A binder for this site on a glutaredoxin-like protein from Leotiomyceta had to reconcile two kinds of chemistry. An exposed phenylalanine and a leucine offered greasy surface to cover, but around them lay acids, arginines and backbone groups, which are costly to take out of water unless they receive new polar partners.

The target sequence was: MFVPTARLLQRVSRITLFTRQGCSLCENAKGVLSNVWDKRPFEYTEIDVMAPGQQRWKDVYEFDTPVIHVEKKPAKESQETTTAARKLMHRFKEEQVEALMDEAEKDPTEESRNGV

The starting design, a 94-residue minibinder, was: NPNTNNLSPEERERLIERMFVKYDYLVRLHRELARLVPPDDREGQRILELGRRFMYKFQAADYEYGDLFALERELDRMVAIFERAVREWRRRAQ

The predicted pose of the binder on its target:
Amino acid sequence: MFVPTARLLQRVSRITLFTRQGCSLCENAKGVLSNVWDKRPFEYTEIDVMAPGQQRWKDVYEFDTPVIHVEKKPAKESQETTTAARKLMHRFKEEQVEALMDEAEKDPTEESRNGV
Amino acid sequence: NPNTNNLSPEERERLIERMFVKYDYLVRLHRELARLVPPDDREGQRILELGRRFMYKFQAADYEYGDLFALERELDRMVAIFERAVREWRRRAQ
């Protein structure tokens, strides 16, 4: 089945959701992100801040979930997100997520910046 | 909960927003207290545990149908406890 070309070409943002189990706000956030994705596809990753190996994210976000990082898609797929990213916490709406995606799209690409 | 059922959608949203402003302040107080309290200080560690349990409760609350007034009262109590605790442990550190 052919995926609409506009959706594939418009995956210019990455959104990372920091979540935990037993978090009602986290479930609401997933609904918001699903609605945004239907309009503006993005690369999506979830991090359970309570999971083994995630101590650094637990240390900063344990009491703040859900948190999203909204970034321009990195040049390297393996590049990890950092606390410098644009973010929303606790409760947020589709419009707020889209506004951060607009801001992130203005950032220079690391590959483009380094390649000059 | 009958008390929060009397709020308009706008009033409910304003209440929740106010609660999260206070909650973010509580998280900052908790972090400061955690830096001040030694790992073997049982009194201070008990206060930190109390705060952690409350913050998990706050993240898990039912903001649509739950008793938001009761949750805000608990939040106000936690803020007061943590403000006093931060002052006390700062004093002990002098």

Every structure and outcome here came from computation, and none was measured in an assay. Each step made replacements in the best design so far, called the template, and was judged against it.

At the outset, the binder's second and third helices surrounded target F63 with Y23, V27, H30, R52, M55, Y56 and Q59. Binder E13, I16 and F20 met target R91, while a binder loop reached target S24 and L25.

The first step, Y56R+A61S, gave a large predicted loss. In helix 3, binder Y56 had rested against target R20, E62 and F63 and hydrogen-bonded to E62. Arginine gave this up and brought its positive charge near target R20, whereas the loop serine kept alanine's backbone bond to target S24. Repulsion was a plausible cause, though the replacements were not tested separately.

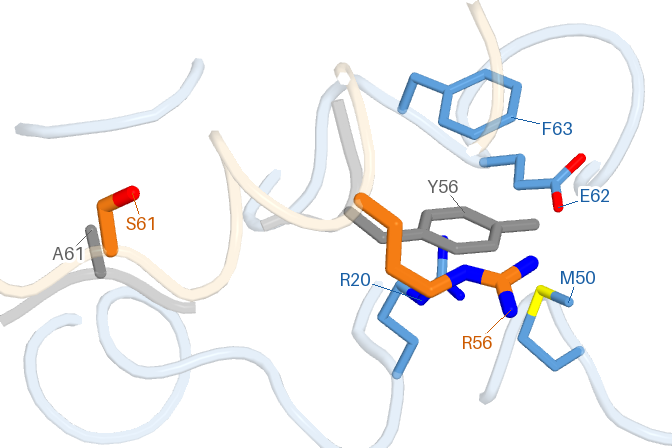
Y56R+A61S near target R20, E62 and F63, with old side chains in gray, new ones in orange and target residues in blue. The close-ups each come from a single predicted structure, whose polar contacts are dashed; the text follows the consensus of the predictions, so the two can differ.

I16Q+H30M ranked worse than the template. Both lay in helix 2, where glutamine kept isoleucine's contact with target R91 and added a hydrogen bond, and methionine took over histidine's contact with target F63. Binder Q59 gained bonds to target S24 and T65 but lost one to the F63 backbone. New hydrogen bonds did not guarantee a better design.

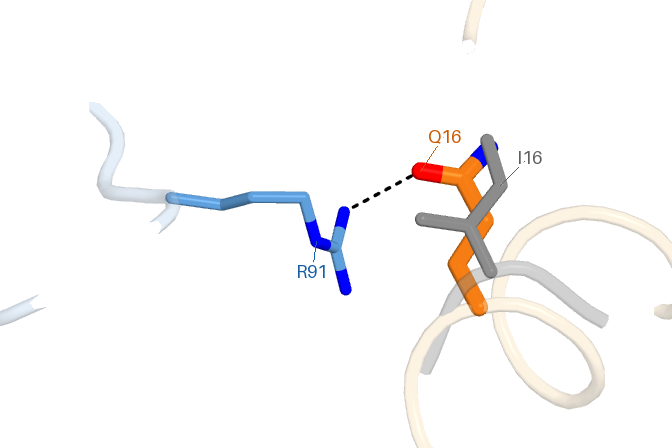
I16Q beside target R91.

Y23R+Y63M produced a predicted gain and became the template. In helix 2, arginine kept tyrosine's hydrogen bond to the target F63 backbone and traded ring contacts with F63 and H90 for a salt bridge to target D64. The loop methionine lay against target L25, as tyrosine had. Binder D24 also lost its proximity to the like-charged target D64, along with a bond to H90. Better charge pairing may have helped, but neither replacement could be credited alone.

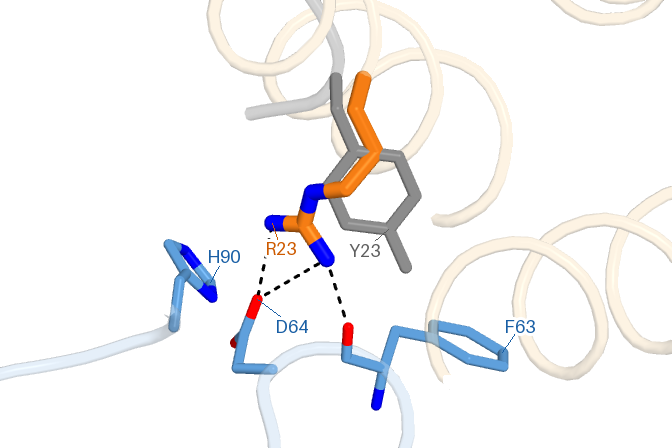
Y23R with target F63, D64 and H90.

With Q59K, the design ranked far worse. From helix 3, binder Q59 had hydrogen-bonded to target T65 and the backbone of E62 and F63, while its own backbone paired with target S24 and L25. Lysine lost this network and sat near positive target R20. An amide both donates and accepts hydrogen bonds, which probably suited this spot better than a charged donor.

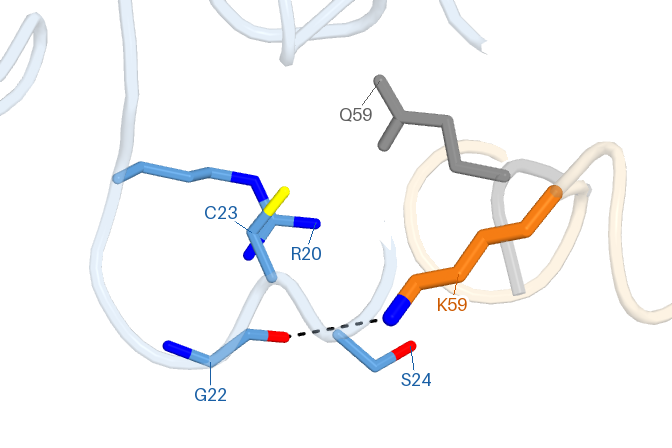
Q59K near target R20, G22, C23 and S24, with the old binder laid onto the new pose.

M55L left the ranking essentially unchanged, so methionine stayed. Either side chain in helix 3 leaned on target F63, suggesting that leucine supplied comparable nonpolar cover.

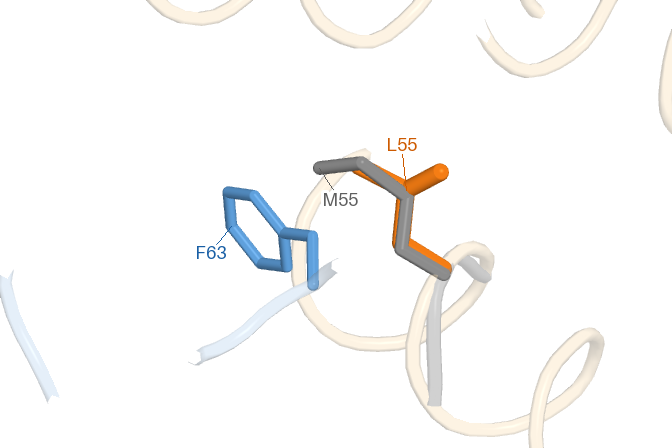
M55L beside target F63.

A large predicted loss followed F58A+A60K. In helix 3, binder F58 had only grazed target L25, and A60 had grazed G22, C23 and S24. The new alanine made no lasting contact, and lysine brushed target S24 and R91. Salt bridges from binder E13 to target R91 and binder R23 to target D64 disappeared, although binder D62 now paired with R91. Positions with little direct contact could apparently influence how the rest was seated.

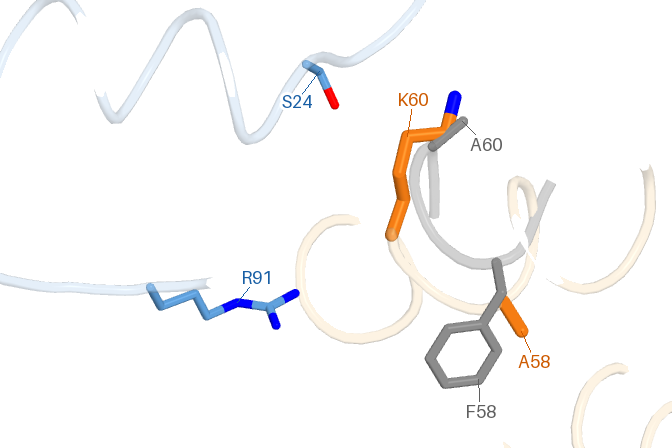
F58A+A60K with target S24 and R91, the old binder overlaid on the new pose.

Q59Y ranked far below the template. Tyrosine still touched target F63 and bonded to the backbone of S24, F63 and D64, but glutamine's bonds to target L25, E62 and T65 were gone. A hydroxyl on a rigid ring seemed unable to reproduce the amide's geometry.

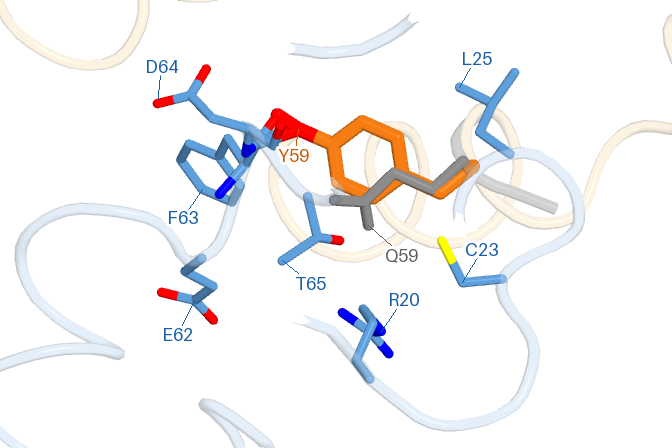
Q59Y among target L25, E62, F63, D64 and T65.

A60H brought a large predicted loss. Where alanine had scarcely met the target, histidine pressed on G22 and hydrogen-bonded to the backbone of Q21 and G22. Meanwhile, binder Q59 lost its backbone bonds to target S24 and L25. The larger side chain may have held the two backbones apart.

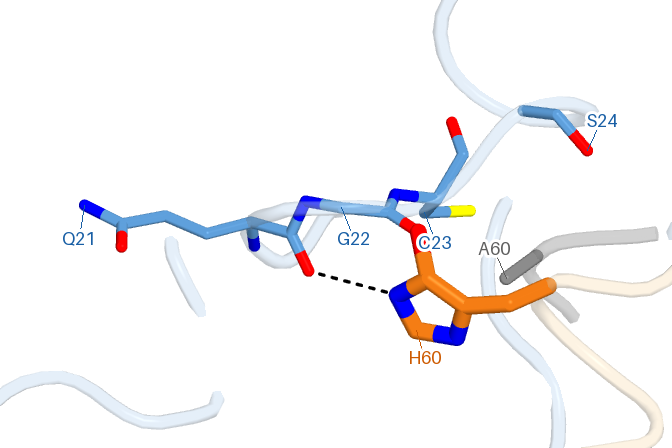
A60H beside target Q21, G22, C23 and S24.

The pair R31L+Y56F ranked far worse. Leucine in helix 2 removed binder R31's salt bridge to target D64 and made no stable contact of its own. Phenylalanine, lacking tyrosine's hydroxyl, left target E62 and F63 and lay against R20, Q21 and G22. Each replacement removed a partner for a target acid, so either could have contributed.

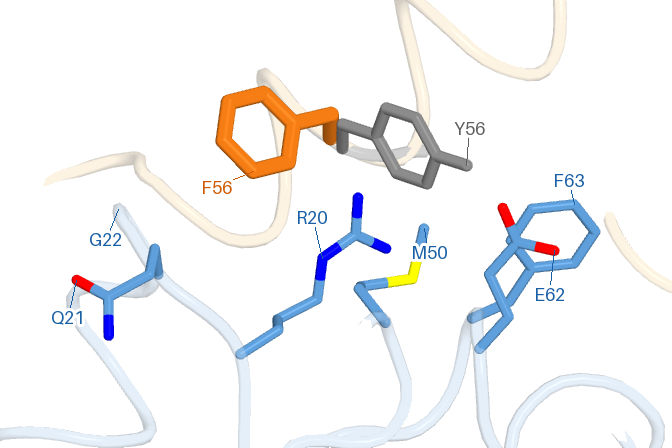
Y56F with target R20, Q21, G22, E62 and F63.

For M55W+M63F, the result was a predicted loss. Tryptophan still contacted target F63, and the new loop phenylalanine still contacted target L25. However, binder R52 came off target F63 and binder Y56 came off target E62. The added bulk may have displaced these neighbours.

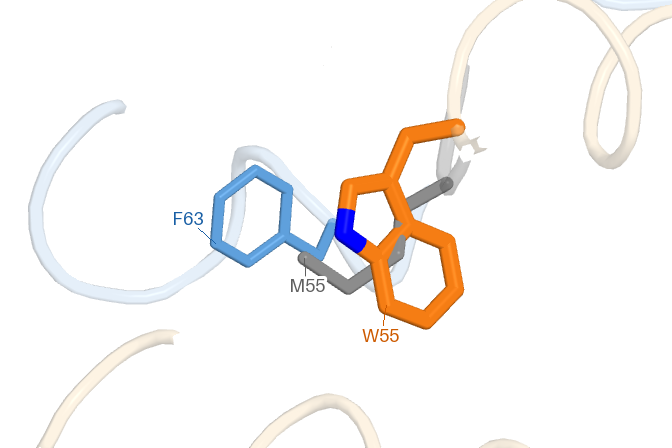
M55W beside target F63.

F20R+M55V fell far down the ranking. In helix 2, binder F20 had covered target L25, H90 and R91, whereas arginine found no steady partner. Valine kept the contact with target F63, but the binder shifted, and its E13 and I16 parted from target R91. Losing the aromatic surface, or adding positive charge near R91, was a possible cause, though valine's share remained unknown.

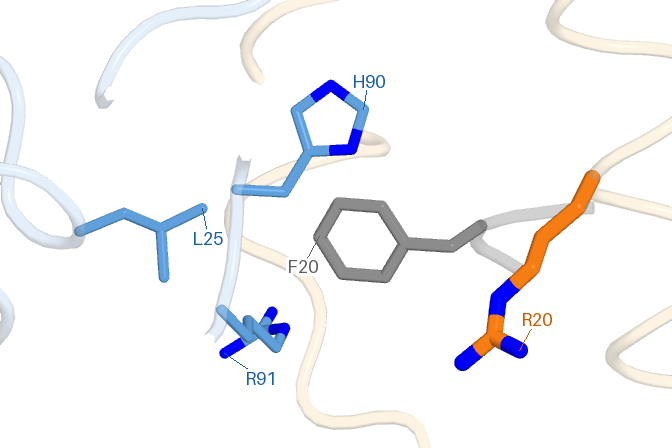
F20R with target L25, H90 and R91.

A61T made no appreciable difference and was not kept. Alanine and threonine both merely skimmed target S24, consistent with a loop position that had some room to spare.

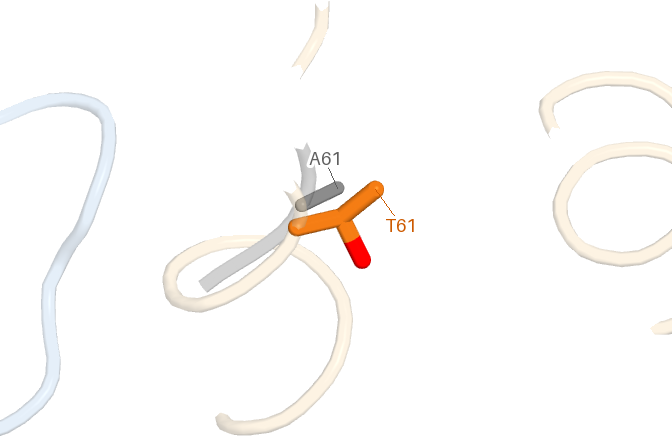
A61T, with no target residue close enough to be drawn.

Y56L ranked better and was carried forward into the template. Leucine stayed against target R20 but gave up tyrosine's contacts with E62 and F63, and binder Q59 gained a hydrogen bond to target R20. Tyrosine's bond to E62 was therefore dispensable. A smaller nonpolar side chain may have let Q59 settle more favorably, although its bond to R20 had also appeared in losing designs and could not explain the gain alone.

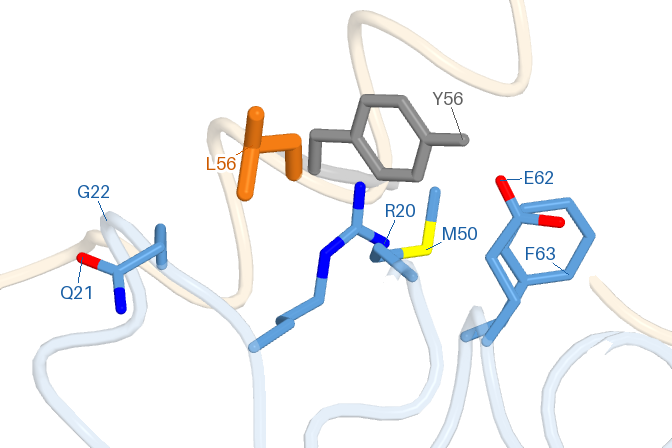
Y56L with target R20, Q21, G22, E62 and F63.

Q59F caused a large predicted loss. In this template, glutamine linked target R20, S24, L25, E62, F63 and T65 through hydrogen bonds. With phenylalanine, whose ring has no polar group to take over that role, the binder could not be placed reliably.

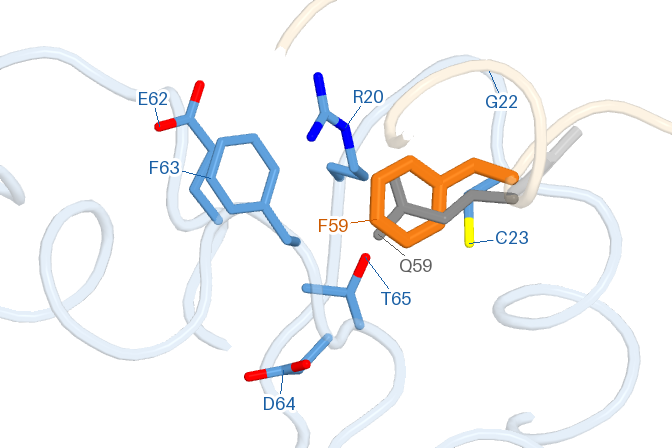
Q59F near target R20, C23, E62, F63 and T65.

R42P+G66E ranked far worse. Neither binder position held a lasting target contact before or after, and the only contact lost was between binder M63 and target L25. The contacts did not explain so large an effect. Proline in helix 3, or the loss of a flexible loop glycine, might have strained the binder's fold.

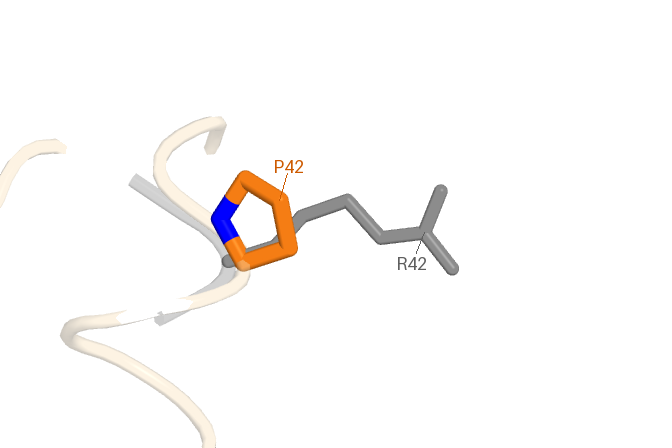
R42P, with no target residue near enough to show.

R23K led to a large predicted loss. Like arginine, lysine bonded to the target F63 backbone and formed a salt bridge with D64. Binder D24 again lay near the like-charged target D64, although it also regained its bond to H90, and binder F20 touched target L25. These mixed changes gave no clear explanation, but arginine's broad, flat head may have held the polar groups in better alignment.

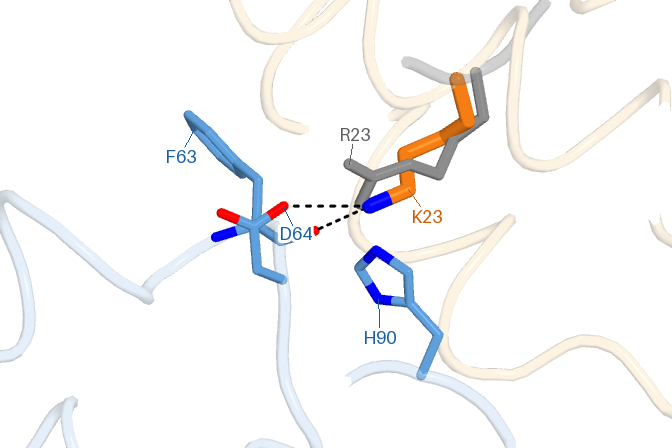
R23K with target F63, D64 and H90.

With R23M, the ranking dropped steeply. Methionine kept a long side chain but had neither the charge for target D64 nor a donor for the F63 backbone. No trustworthy arrangement of the complex emerged.

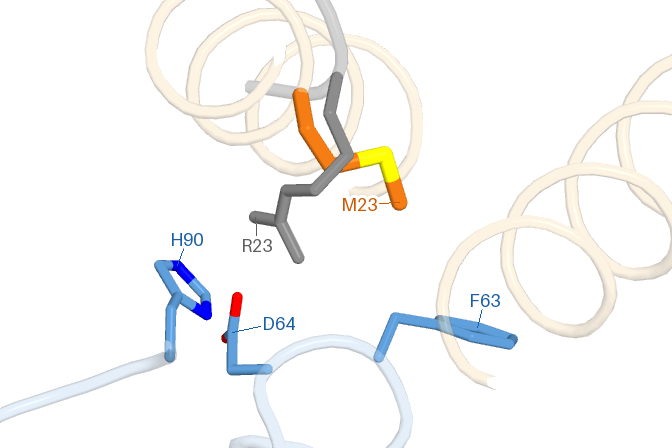
R23M with target F63, D64 and H90.

Q59F+A60S ranked far below the template. Binder Q59 had held its polar network and A60 a backbone bond to target S24, but the variant's placement was too uncertain to assign contacts. Q59F alone had behaved similarly, so serine offered no evident rescue.

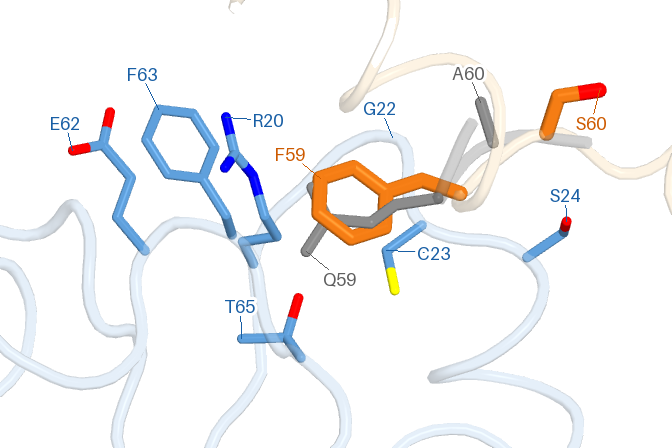
Q59F+A60S near target R20, C23, S24, E62, F63 and T65.

R23P gave a large predicted loss. Proline could not supply arginine's bonds to target F63 and D64, and it probably disturbed helix 2 as well. The binder had no dependable position on the target.

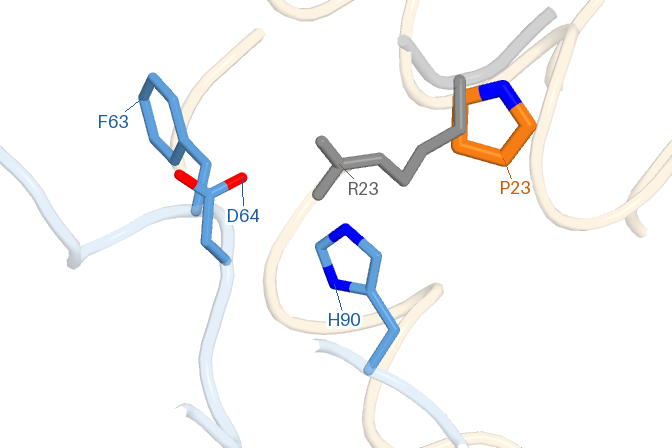
R23P with target F63, D64 and H90, the variant laid onto the earlier design's pose.

The best design overall carried Y23R+Y56L+Y63M. It ranked better than the start, and its interface was predicted with confidence.

Its sequence was: NPNTNNLSPEERERLIERMFVKRDYLVRLHRELARLVPPDDREGQRILELGRRFMLKFQAADMEYGDLFALERELDRMVAIFERAVREWRRRAQ

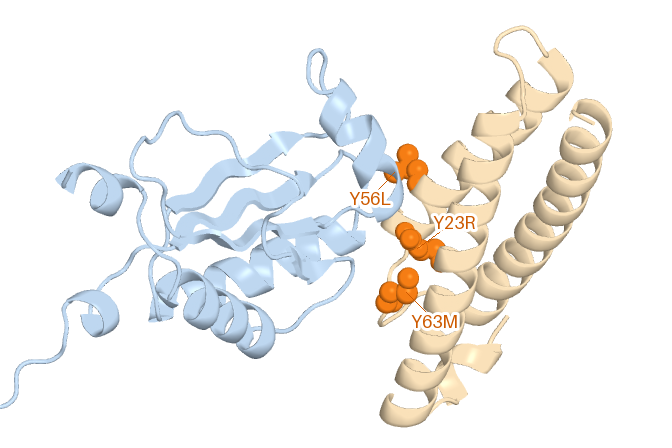
The whole final complex, with the target in pale blue, the binder in pale orange and side chains that differ from the start as orange spheres.

The predictions favored a binder that enclosed target F63 while satisfying the polar groups around it. Binder Q59 tied together two stretches of target backbone, and binder R23 joined the F63 backbone to target D64. Lysine substituted for neither. Binder V27, H30, R52 and a medium-sized nonpolar residue at 55, methionine or leucine, covered the target ring, while R31 gave D64 another positive partner. Elsewhere on the binder, the predictions favored leucine at 56 against target R20 and a small alanine at 60. The best design also kept E13, I16 and F20 around target R91, and methionine at 63 against target L25.

The changes to avoid, by these predictions, were aromatic or positive side chains at binder position 59, bulk at 60, and lysine, methionine or proline at 23. Paired replacements argued more tentatively against arginine at binder positions 20 and 56, and against changes that could disturb a helix or loop away from the interface.